# Reading a Binding Site, One Trial at a Time

Look first at a valine. It sits in a loop of the target, greasy and exposed, with charged arginines for neighbours. What should a binder offer a place like that? The target is a putative restriction endonuclease domain-containing protein from Actinomycetospora, and the binder is a minibinder of 63 residues. Everything here, structures and outcomes alike, is computed; none of it has been measured.

Target sequence: MAAVIAEALEAQAPADLVVVRRAPVHFPGAVVRTPALLVAGAVRASYGPTDVRLAVEVEPTDDDRTSSPAVYGEHGVPHVWRVTPEPPTIRVFALRDGVHQQVAASAHVLAHAPFRLRVDLTEPTGR

Starting binder sequence: MGLLSEAQLAQIDPNSRRSIRRFRRLIRVLRRRARRFPRSRARLEEHIANAEQIIRYLERELQ

Computed backbone of the complex, before any changes:
């Protein structure tokens, strides 16, 4: 699941952006999240929320599967994906008016941000 | 590019091992993209150089 998404993002990212797997993001108040992958404008030894354009979290708890962790929106991370495996679903959240709002939920996502990209979880050889 | 072999990495703490492997993988991805996209090579090499510097820093701290 996470590997398919990471490979799709790595293949499609423009040179200005990097896709980093399982890098911790350090928030104020000693809060740390480690998304399955993130998209950033630079390679850094340590990431804070202002470095992150997209965080992708995979296999969240039941309580998290339909929402974005508040810490991302509270600290201005513009996009979060929440990925659940059964059925394979990408929930896309975008920061709007200080709050993450779900803007899509699908196994097949065509997105404009953080860059134009396509991800399809249903089948590597889907017809 | 790193100073430690995979066998040496297996003998260090899990967090440092995980970080070094993360940046090595990122470098492989970036190098592959630099070969595919010559117009982007300069920018991608900047990212690679940053990742290599972080690896060197992490490996020196383990010694």
């Amino acid at each position: 699941m996470a590997a398919v998404i990471a490979e799709a993002l790595e293949a499609q990212a423009p040179a200005d952006l990097v896709v980093v797997r399982r890098a911790p993001v350090h928030f104020p108040g000693a809060v740390v999240r480690t998304p399955a992958l993130l998209v950033a404008g630079a390679v850094r030894a340590s990431y804070g929320p202002t470095d992150v354009r997209l965080a992708v979290e995979v296999e969240p708890t039941d309580d998290d599967r339909t929402s974005s962790p508040a810490v991302y929106g509270e600290h201005g991370v513009p996009h979060v994906w929440r990925v659940t495996p059964e059925p394979p679903t990408i929930r896309v959240f975008a920061l709007r008016d200080g709050v993450h709002q779900q803007v899509a939920a699908s196994a097949h996502v065509l997105a404009h941000a953080p860059f134009r990209l396509r991800v399809d979880l249903t089948e590597p050889t889907g017809r | 590019m790193g100073l430690l072999s995979e066998a040496q990495l297996a003998q260090i703490d899990p967090n440092s091992r995980r970080s070094i492997r993360r940046f090595r993988r990122l470098i492989r991805v970036l190098r592959r993209r630099a070969r595919r996209f010559p117009r982007s090579r300069a920018r991608l090499e900047e990212h690679i150089a940053n990742a290599e510097q972080i690896i060197r820093y992490l490996e020196r701290e383990l010694q």

The valine is the target's Val43. In the starting design, the binder's Phe23, Leu26 and Ile54 rest against it. Around it lie the target's Arg21, Arg22 and Arg44, which are positive, and Glu7, Glu10 and Asp16, which are negative. The binder's Arg33 reaches the backbone of Glu10 and Ala13. Each trial below changes the working design, meaning the best one so far, and is compared with it.

## p.Arg22Ser and p.Arg33Phe

Hey, p.Arg22Ser with p.Arg33Phe: good idea or bad idea for binding? Bad idea; predicted binding drops a long way, and the starting design remains the working design. Both residues sit on the binder's second helix. Arg22 lies against the target's Val20 and Ala23 and hydrogen-bonds to the backbone of Arg22, while Arg33 bonds to the backbone of Glu10 and Ala13. With the swaps, the model finds no placement it trusts. Phenylalanine's side chain cannot make hydrogen bonds like arginine's, which may be part of the trouble.

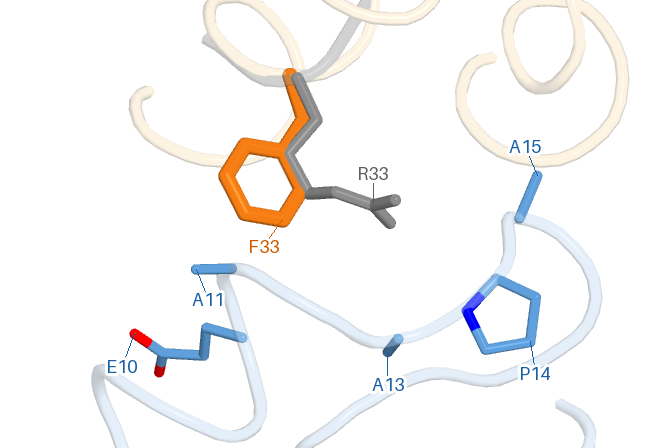
Close-up of p.Arg33Phe laid onto the earlier design's pose, old side chain gray, new one orange, and target residues Glu10, Ala11, Ala13, Pro14 and Ala15 blue. Here and below, any dashes link polar atoms that lie close in one sampled model; the discussion ignores those that don't recur across predictions.

## p.Asn50Ser and p.Ala51Leu

How does p.Asn50Ser with p.Ala51Leu look for binding? Poor; predicted binding deteriorates sharply, and the working design is unchanged. These neighbours on the third helix only graze the target's Val43, and the variant gets no dependable pose. Such light contacts don't explain so large a fall. Leucine's extra bulk at 51 is one possible cause.

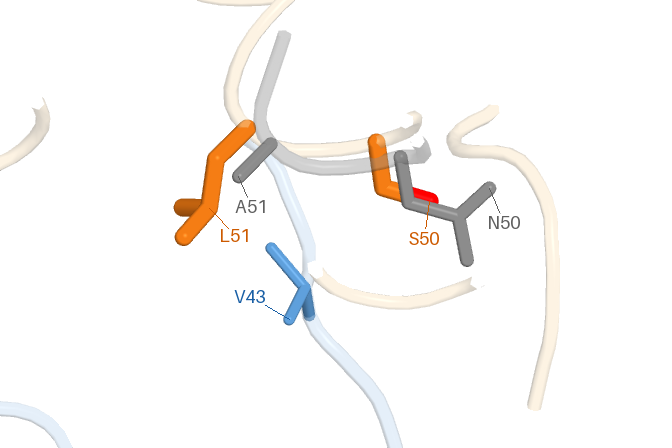
Close-up of p.Ala51Leu and p.Asn50Ser laid onto the earlier design's pose, with target residue Val43.

## p.Ile12Ala, p.Arg22His, p.Ser40Phe and p.His47Asn

Does the set p.Ile12Ala, p.Arg22His, p.Ser40Phe and p.His47Asn favour binding or disfavour it? Favours it, by prediction, and this becomes the working design. The whole pose shifts. In a loop, residue 12 goes from no steady contact to a light touch on the target's Ala45. On helix two, His22 meets Val20 and Arg21 and bonds to Arg21's backbone. Loop residue 40 only brushed Ala15 as serine; as phenylalanine it covers Ala15 and Asp16. On helix three, His47 had bonded to Ala15's backbone and touched Val18; Asn47 instead meets Ala42 and Val43, bonding to Val43's backbone.

Elsewhere, the binder's Leu4 now rests on Arg44, and Gln11 meets His26 and bonds to Ser46. Arg25 leaves Arg21, Val29 leaves Glu10, and Arg33 loses Ala13's backbone. Phenylalanine's larger greasy surface may help, but the four swaps arrive together and can't be credited separately.

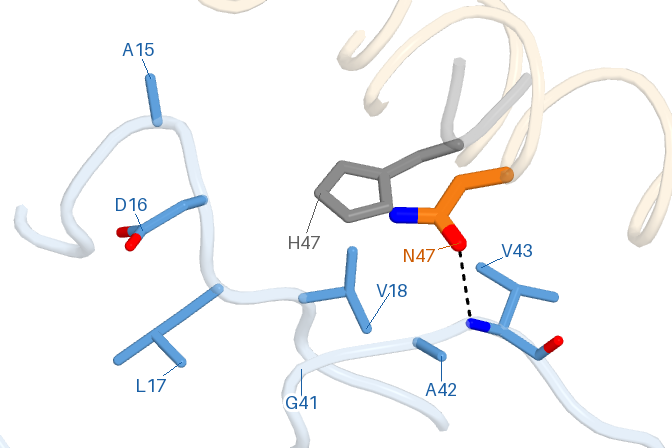
Close-up of p.His47Asn, with target residues Ala15, Asp16, Leu17, Val18, Gly41, Ala42 and Val43.

## p.Gln8Glu and p.Ser19Ala

Does p.Gln8Glu with p.Ser19Ala confer improved recognition of the target? No; predicted recognition is about the same, and the working design stays put. On helix one, Gln8 grazes the target's Arg44, Ala45 and Ser46, but Glu8 finds no steady partner. Residue 19, on helix two, has none before or after. Arg33 gains contact with Ala15, and Asn47 bonds to Gly41's backbone, while Leu4 leaves Arg44 and Gln11 leaves His26 and Ser46. Perhaps the gains and losses offset each other.

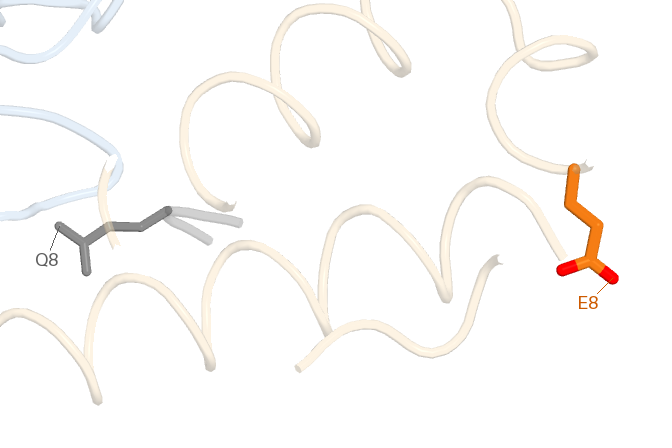
Close-up of p.Gln8Glu with the old binder laid onto the new pose; no target residue is close enough to be drawn.

## p.Leu9Trp, p.Gln11His, p.Arg33Leu and p.Arg43Gln

Comment on whether p.Leu9Trp, p.Gln11His, p.Arg33Leu and p.Arg43Gln together favour or disfavour binding to the target. They disfavour it strongly, the prediction says, and the working design is kept. Leu9, on helix one, only skims Ala45, while its neighbour Gln11 meets His26 and bonds to Ser46. Arg33 bonds to the backbone of Glu10 and Leu17. Arg43, on helix three, forms a salt bridge with Asp16 and bonds to Gly41's backbone. No trustworthy pose survives the swaps. Neutral glutamine cannot keep that salt bridge, a plausible contribution to the loss.

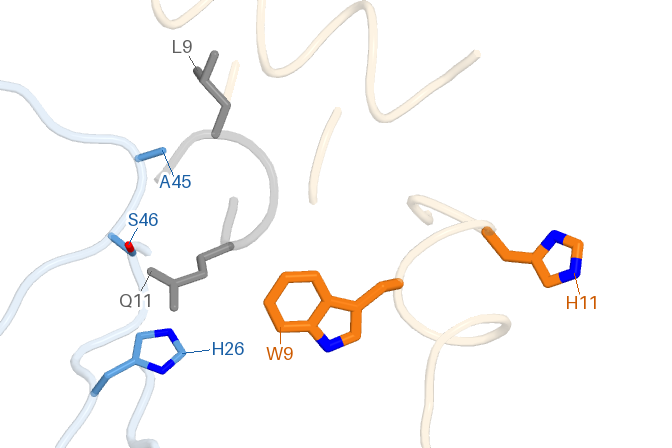
Close-up of p.Leu9Trp and p.Gln11His laid onto the earlier design's pose, with target residues His26, Ala45 and Ser46.

## p.Leu4Tyr, p.Gln11Ser, p.Ala51Ile and p.Ile54Met

Hey, p.Leu4Tyr, p.Gln11Ser, p.Ala51Ile and p.Ile54Met: good idea or bad idea for binding? Bad idea; predicted binding falls heavily, and the working design stands. Leu4, in a loop, rests on the target's Arg44. Gln11 meets His26 and bonds to Ser46, Ala51 lightly touches Val43, and Ile54, on helix three, covers Arg44 and Ala45. The model can't place the variant with any assurance. Serine is shorter than glutamine and may not reach as far, but four swaps at once leave the cause open.

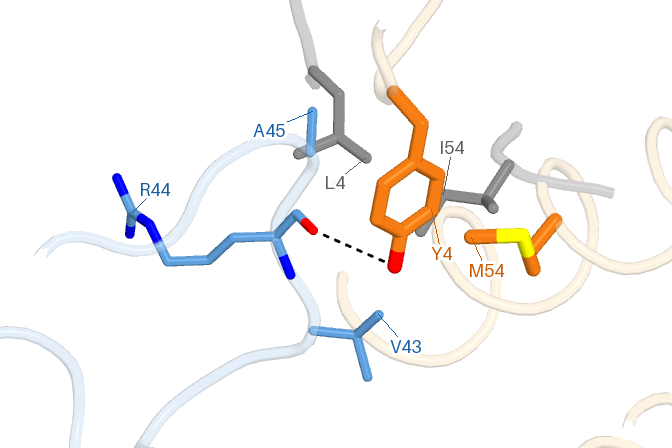
Close-up of p.Ile54Met and p.Leu4Tyr, with target residues Val43, Arg44 and Ala45.

## p.Arg18Lys, p.Arg33Met, p.Asn47Ser and p.Ala51Val

How does the group p.Arg18Lys, p.Arg33Met, p.Asn47Ser and p.Ala51Val look for binding? Poor; binding is predicted to be much weaker, and the working design carries on. Arg18, on helix two, lies against the target's Arg22 despite the matching charge. Arg33 holds the backbone of Glu10 and Leu17, Asn47 meets Ala42 and Val43 and bonds to Val43's backbone, and Ala51 touches Val43 in passing. After the swaps, the pose is too uncertain to read. Methionine lacks arginine's charge and hydrogen-bonding groups, so a weakened hold at 33 is a fair suspicion.

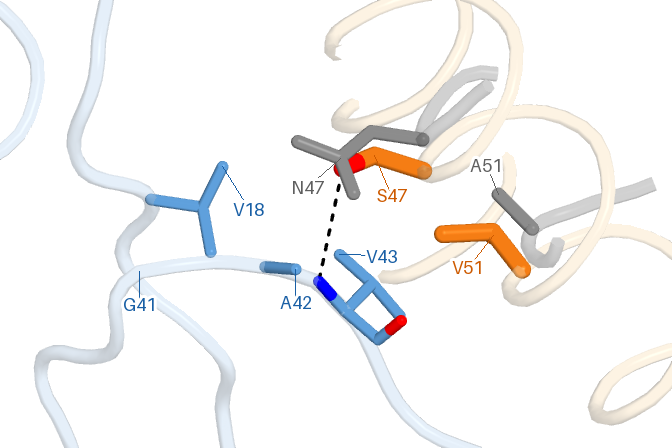
Close-up of p.Asn47Ser and p.Ala51Val, with target residues Val18, Gly41, Ala42 and Val43.

## p.Gln8Glu and p.Glu46Gln

Does p.Gln8Glu with p.Glu46Gln favour binding or disfavour it? Neither, it seems: predicted binding is about level, and the working design isn't replaced. Glu8 again has no steady partner, where Gln8 had grazed Arg44, Ala45 and Ser46. Residue 46, on helix three, touches nothing steadily in either form. Asn47 gains a bond to Gly41's backbone, while Leu4 loses Arg44 and Gln11 loses His26 and Ser46. A negative charge may help little when no positive partner is within reach.

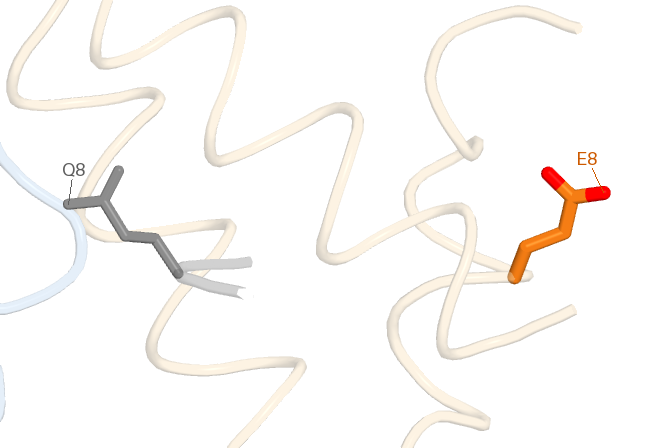
Close-up of p.Gln8Glu with the old binder laid onto the new pose; no target residue is close enough to be drawn.

## p.Met1Ser and p.Gln8Glu

Does p.Met1Ser with p.Gln8Glu confer improved recognition of the target? Yes, predicted recognition improves, and this is the new working design. Residue 1, in a loop, has no steady contact before or after. Glu8 now rests on the target's Arg44, forms a salt bridge with it and bonds to Ala45's backbone. Arg25 gains a salt bridge with Glu7, and Arg33 gains bonds to the backbone of Ala13 and Pro14. Opposite charges meeting at Arg44 offer a likely reason. Yet p.Gln8Glu was neutral in two other pairings, and the contacts don't show what Ser1 contributes.

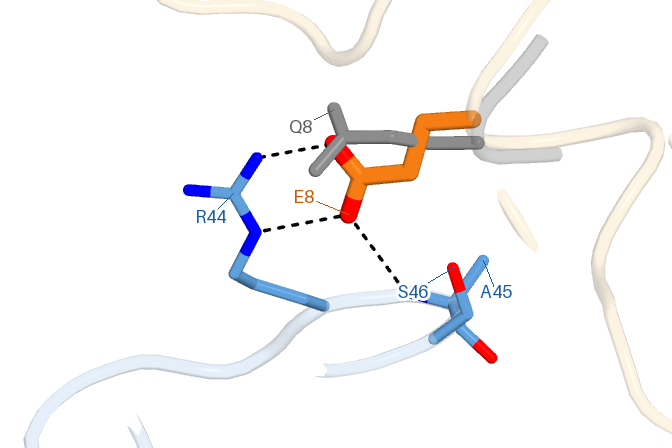
Close-up of p.Gln8Glu, with target residues Arg44, Ala45 and Ser46.

## p.Ser19Ala and p.Phe37His

Comment on whether p.Ser19Ala with p.Phe37His favours or disfavours binding to the target. It disfavours binding, by prediction, and the working design remains. Residue 19 still has no steady contact, and loop residue 37 lies on the target's Ala15 in both forms. His22 gains a bond to Arg21's backbone, but Leu4 leaves Arg44, and Glu8 loses both its salt bridge with Arg44 and its bond to Ala45. Losing that charge pair probably matters, though the link to either swap is unclear.

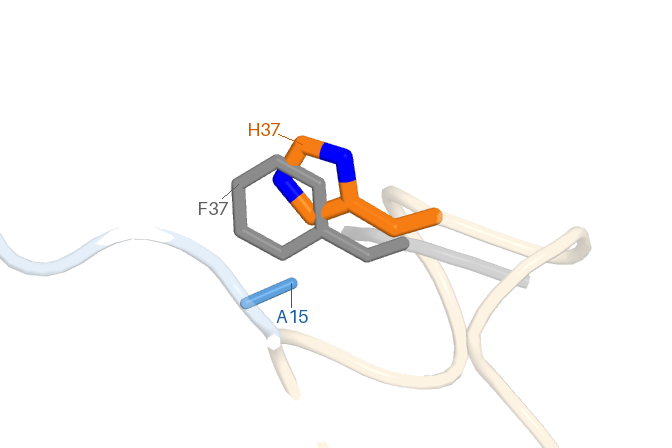
Close-up of p.Phe37His, with target residue Ala15.

## p.His22Arg and p.Leu26Arg

Hey, p.His22Arg with p.Leu26Arg: good idea or bad idea for binding? Bad idea; predicted binding plunges, and the working design holds its place. Both swaps are on helix two, where His22 touches the target's Arg21 and Leu26 covers Val43. The variant has no pose worth trusting. A charged side chain is a poor match for greasy Val43, which may explain some of the damage.

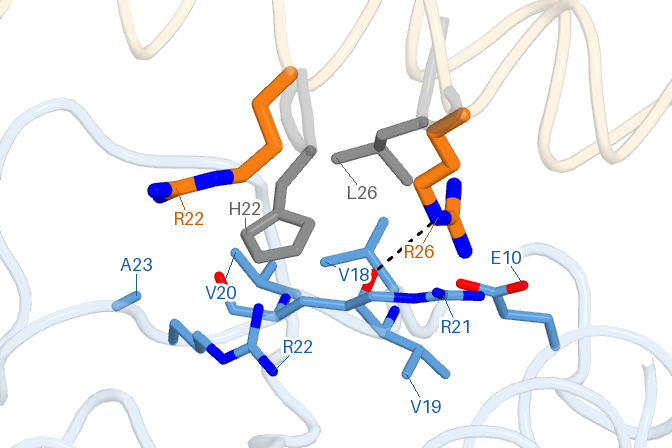
Close-up of p.Leu26Arg and p.His22Arg, with target residues Glu10, Val18, Val19, Val20, Arg21, Arg22 and Ala23.

## p.Arg25Glu, p.Leu26Tyr, p.Arg33Leu and p.Asn50Asp

How does the set p.Arg25Glu, p.Leu26Tyr, p.Arg33Leu and p.Asn50Asp look for binding? Poor; predicted binding deteriorates severely, and nothing is carried forward. Arg25, on helix two, forms salt bridges with the target's Glu7 and Glu10. Leu26 covers Val43, Arg33 bonds to the backbone of Ala13, Pro14 and Leu17, and Asn50 meets Val43 and bonds to its backbone. The model no longer settles on a clear arrangement. Glutamate at 25 would set negative against negative, a likely part of the loss.

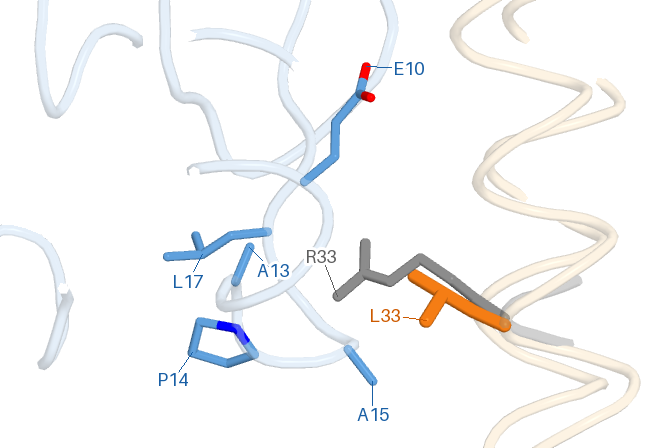
Close-up of p.Arg33Leu laid onto the earlier design's pose, with target residues Glu10, Ala13, Pro14, Ala15 and Leu17.

## p.Glu8Arg, p.Arg33Tyr, p.Phe37Tyr and p.Arg43Glu

Does the combination p.Glu8Arg, p.Arg33Tyr, p.Phe37Tyr and p.Arg43Glu favour binding or disfavour it? Disfavours it, with a large predicted loss, so the working design stays. Glu8 pairs with the target's Arg44 and bonds to Ala45's backbone. Arg33 holds the backbone of Ala13, Pro14 and Leu17, Phe37 lies on Ala15, and Arg43 sits against Asp16, bonding to its backbone and Gly41's. No firm pose emerges from the change. Reversing the charges at 8 and 43 would put like beside like, which probably hurts.

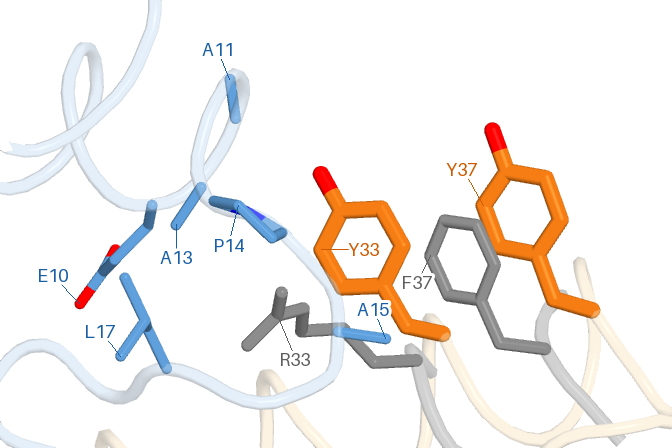
Close-up of p.Arg33Tyr and p.Phe37Tyr laid onto the earlier design's pose, with target residues Glu10, Ala11, Ala13, Pro14, Ala15 and Leu17.

## p.Gln11Lys and p.Phe40Ile

Does p.Gln11Lys with p.Phe40Ile confer improved recognition of the target? No, predicted recognition worsens, and the working design is retained. Gln11 had met His26 and bonded to Ser46; Lys11 finds no steady contact. Ile40 still covers Ala15 and Asp16. His22 gains Val20 and Arg21's backbone, and Arg33 gains Ala15's backbone, but Leu4 leaves Arg44 and Glu8 loses its links to Arg44 and Ala45. The lost polar and charged contacts may outweigh the new ones.

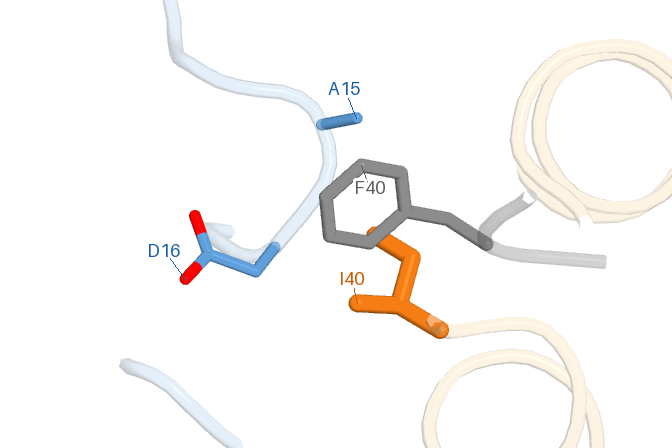
Close-up of p.Phe40Ile, with target residues Ala15 and Asp16.

## p.Glu8Pro and p.Gln11Asp

Comment on whether p.Glu8Pro with p.Gln11Asp favours or disfavours binding to the target. It disfavours binding, the model predicts, and the working design is unaltered. Both positions, on helix one, lose all steady contact: residue 8 with Arg44 and Ala45, residue 11 with His26 and Ser46. Leu4 leaves Arg44, Arg25 loses Glu7 and Arg33 loses Ala13's backbone, while His22 gains Val20 and Arg21's backbone. Proline carries no charge to pair with Arg44, a reasonable partial explanation.

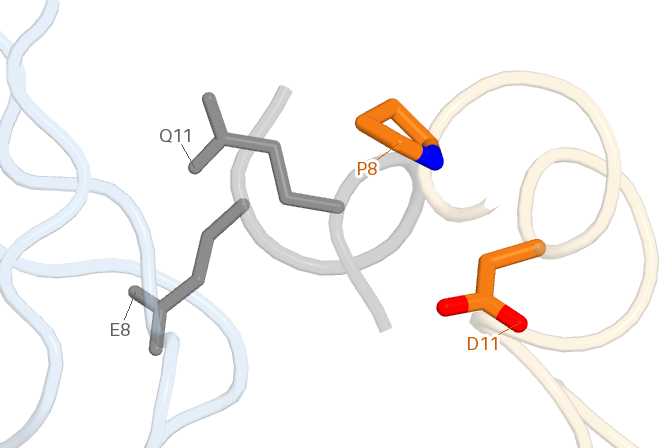
Close-up of p.Glu8Pro and p.Gln11Asp with the old binder laid onto the new pose; no target residue is close enough to be drawn.

## p.His22Arg and p.Phe37His

Hey, p.His22Arg with p.Phe37His: good idea or bad idea for binding? Bad idea; predicted binding drops far, and the working design goes on as before. The binder's Arg22 now lies against the target's Arg21 and Arg22, where His22 had touched only Arg21. His37 keeps Ala15, and Asn47 gains Val18, but Leu4 and Glu8 lose Arg44, and Glu8 also loses Ala45's backbone. Positive charge crowding positive charge is a likely contributor.

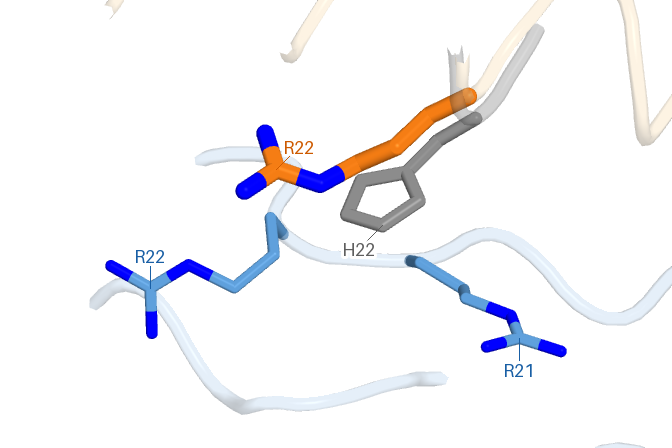
Close-up of p.His22Arg, with target residues Arg21 and Arg22.

## p.Arg25Phe, p.Leu30Phe, p.Phe40Leu and p.Leu44Ile

How does the group p.Arg25Phe, p.Leu30Phe, p.Phe40Leu and p.Leu44Ile look for binding? Poor; the predicted loss is large, and the working design persists. Phe25 still touches the target's Glu10, but the salt bridges to Glu7 and Glu10 are gone. Phe30, also on helix two, gains fuller contact with Val18 and Val43. Leu40 keeps Ala15 and Asp16, and Ile44, on helix three, still just skims Ala15. Leu4 and Glu8 come away from Arg44, and Glu8 from Ala45. Phenylalanine has no charge to offer the glutamates, which may cost more than the added greasy contact returns.

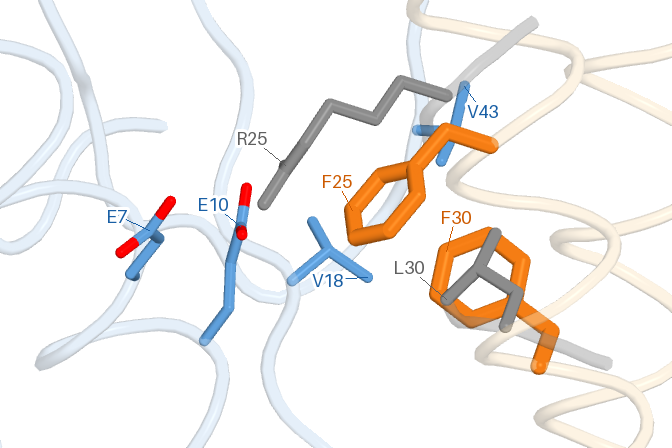
Close-up of p.Arg25Phe and p.Leu30Phe, with target residues Glu7, Glu10, Val18 and Val43.

## p.Leu26Gln and p.Phe37Arg

Does p.Leu26Gln with p.Phe37Arg favour binding or disfavour it? Disfavours it, and the predicted drop is large; the working design stays in place. Leu26 covers the target's Val43 and Phe37 lies on Ala15, but the variant's own pose is too doubtful to interpret. Both swaps put polar side chains where greasy ones met small, nonpolar residues, a plausible source of trouble.

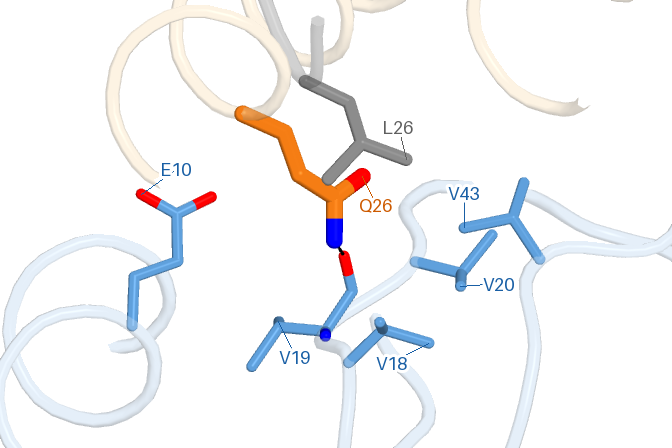
Close-up of p.Leu26Gln, with target residues Glu10, Val18, Val19, Val20 and Val43.

## p.Glu8Gln, p.Arg33Gly, p.Phe37Tyr and p.Ile54Val

Does the set p.Glu8Gln, p.Arg33Gly, p.Phe37Tyr and p.Ile54Val confer improved recognition of the target? No, predicted recognition worsens greatly, and the working design is not displaced. Gln8 merely grazes Arg44, Ala45 and Ser46, without the salt bridge. Gly33 touches nothing steadily, where Arg33 held the backbone of Ala13, Pro14 and Leu17. Tyr37 keeps Ala15, Val54 keeps Ala45 but not Arg44, and Phe23 loses Val20. Glycine has no side chain with which to replace arginine's bonds, probably a real cost.

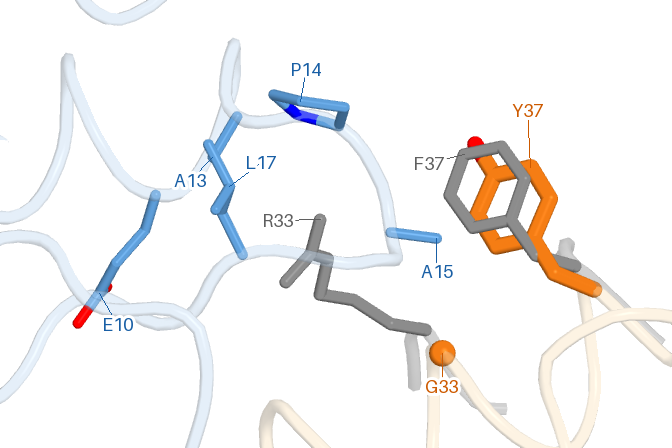
Close-up of p.Arg33Gly and p.Phe37Tyr, with target residues Glu10, Ala13, Pro14, Ala15 and Leu17.

## The design that stands at the end

The overall best is the design made by p.Met1Ser and p.Gln8Glu, built on the earlier set of four swaps. It is predicted to bind far better than the starting design.

Final binder sequence: SGLLSEAELAQADPNSRRSIRHFRRLIRVLRRRARRFPRFRARLEENIANAEQIIRYLERELQ

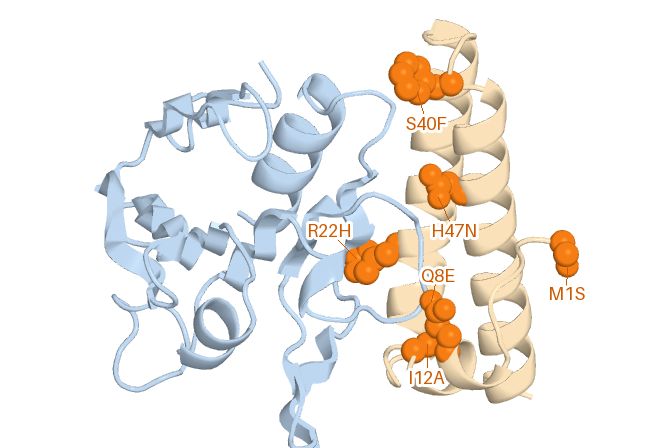
The whole final complex, target pale blue and binder pale orange, with side chains that differ from the start as orange spheres.

## What this target wants from a binder

The predictions favor matching each patch in kind. Near the target's Val43, they favor greasy side chains at binder positions 23, 26 and 54, with asparagine at 47 and 50 bonding to Val43's backbone. Every trial that changes Leu26 fares far worse, though always alongside another swap.

Around the charges, they favor opposites: glutamate at 8 facing Arg44, arginine at 25 facing Glu7 and Glu10, and arginine at 43 beside Asp16. Glu8 helps only when the pose lets it reach Arg44. Arginine at 33, holding the loop's backbone, looks especially hard to replace: phenylalanine, leucine, methionine, tyrosine and glycine all appear in trials with large predicted losses. None of those swaps was tried alone.

At 11, glutamine is favored for its contacts with His26 and Ser46. At 37 and 40, phenylalanine is favored over Ala15, though substitutes there often keep the contact, so the reason remains open. Small alanine at 51 also looks the safer choice.

What to avoid? Chiefly, new positive charge near Arg21, Arg22 or Arg44, negative charge facing Glu7, Glu10 or Asp16, and polar side chains over Val43. Because most swaps came in company, treat these as predicted preferences, not settled rules.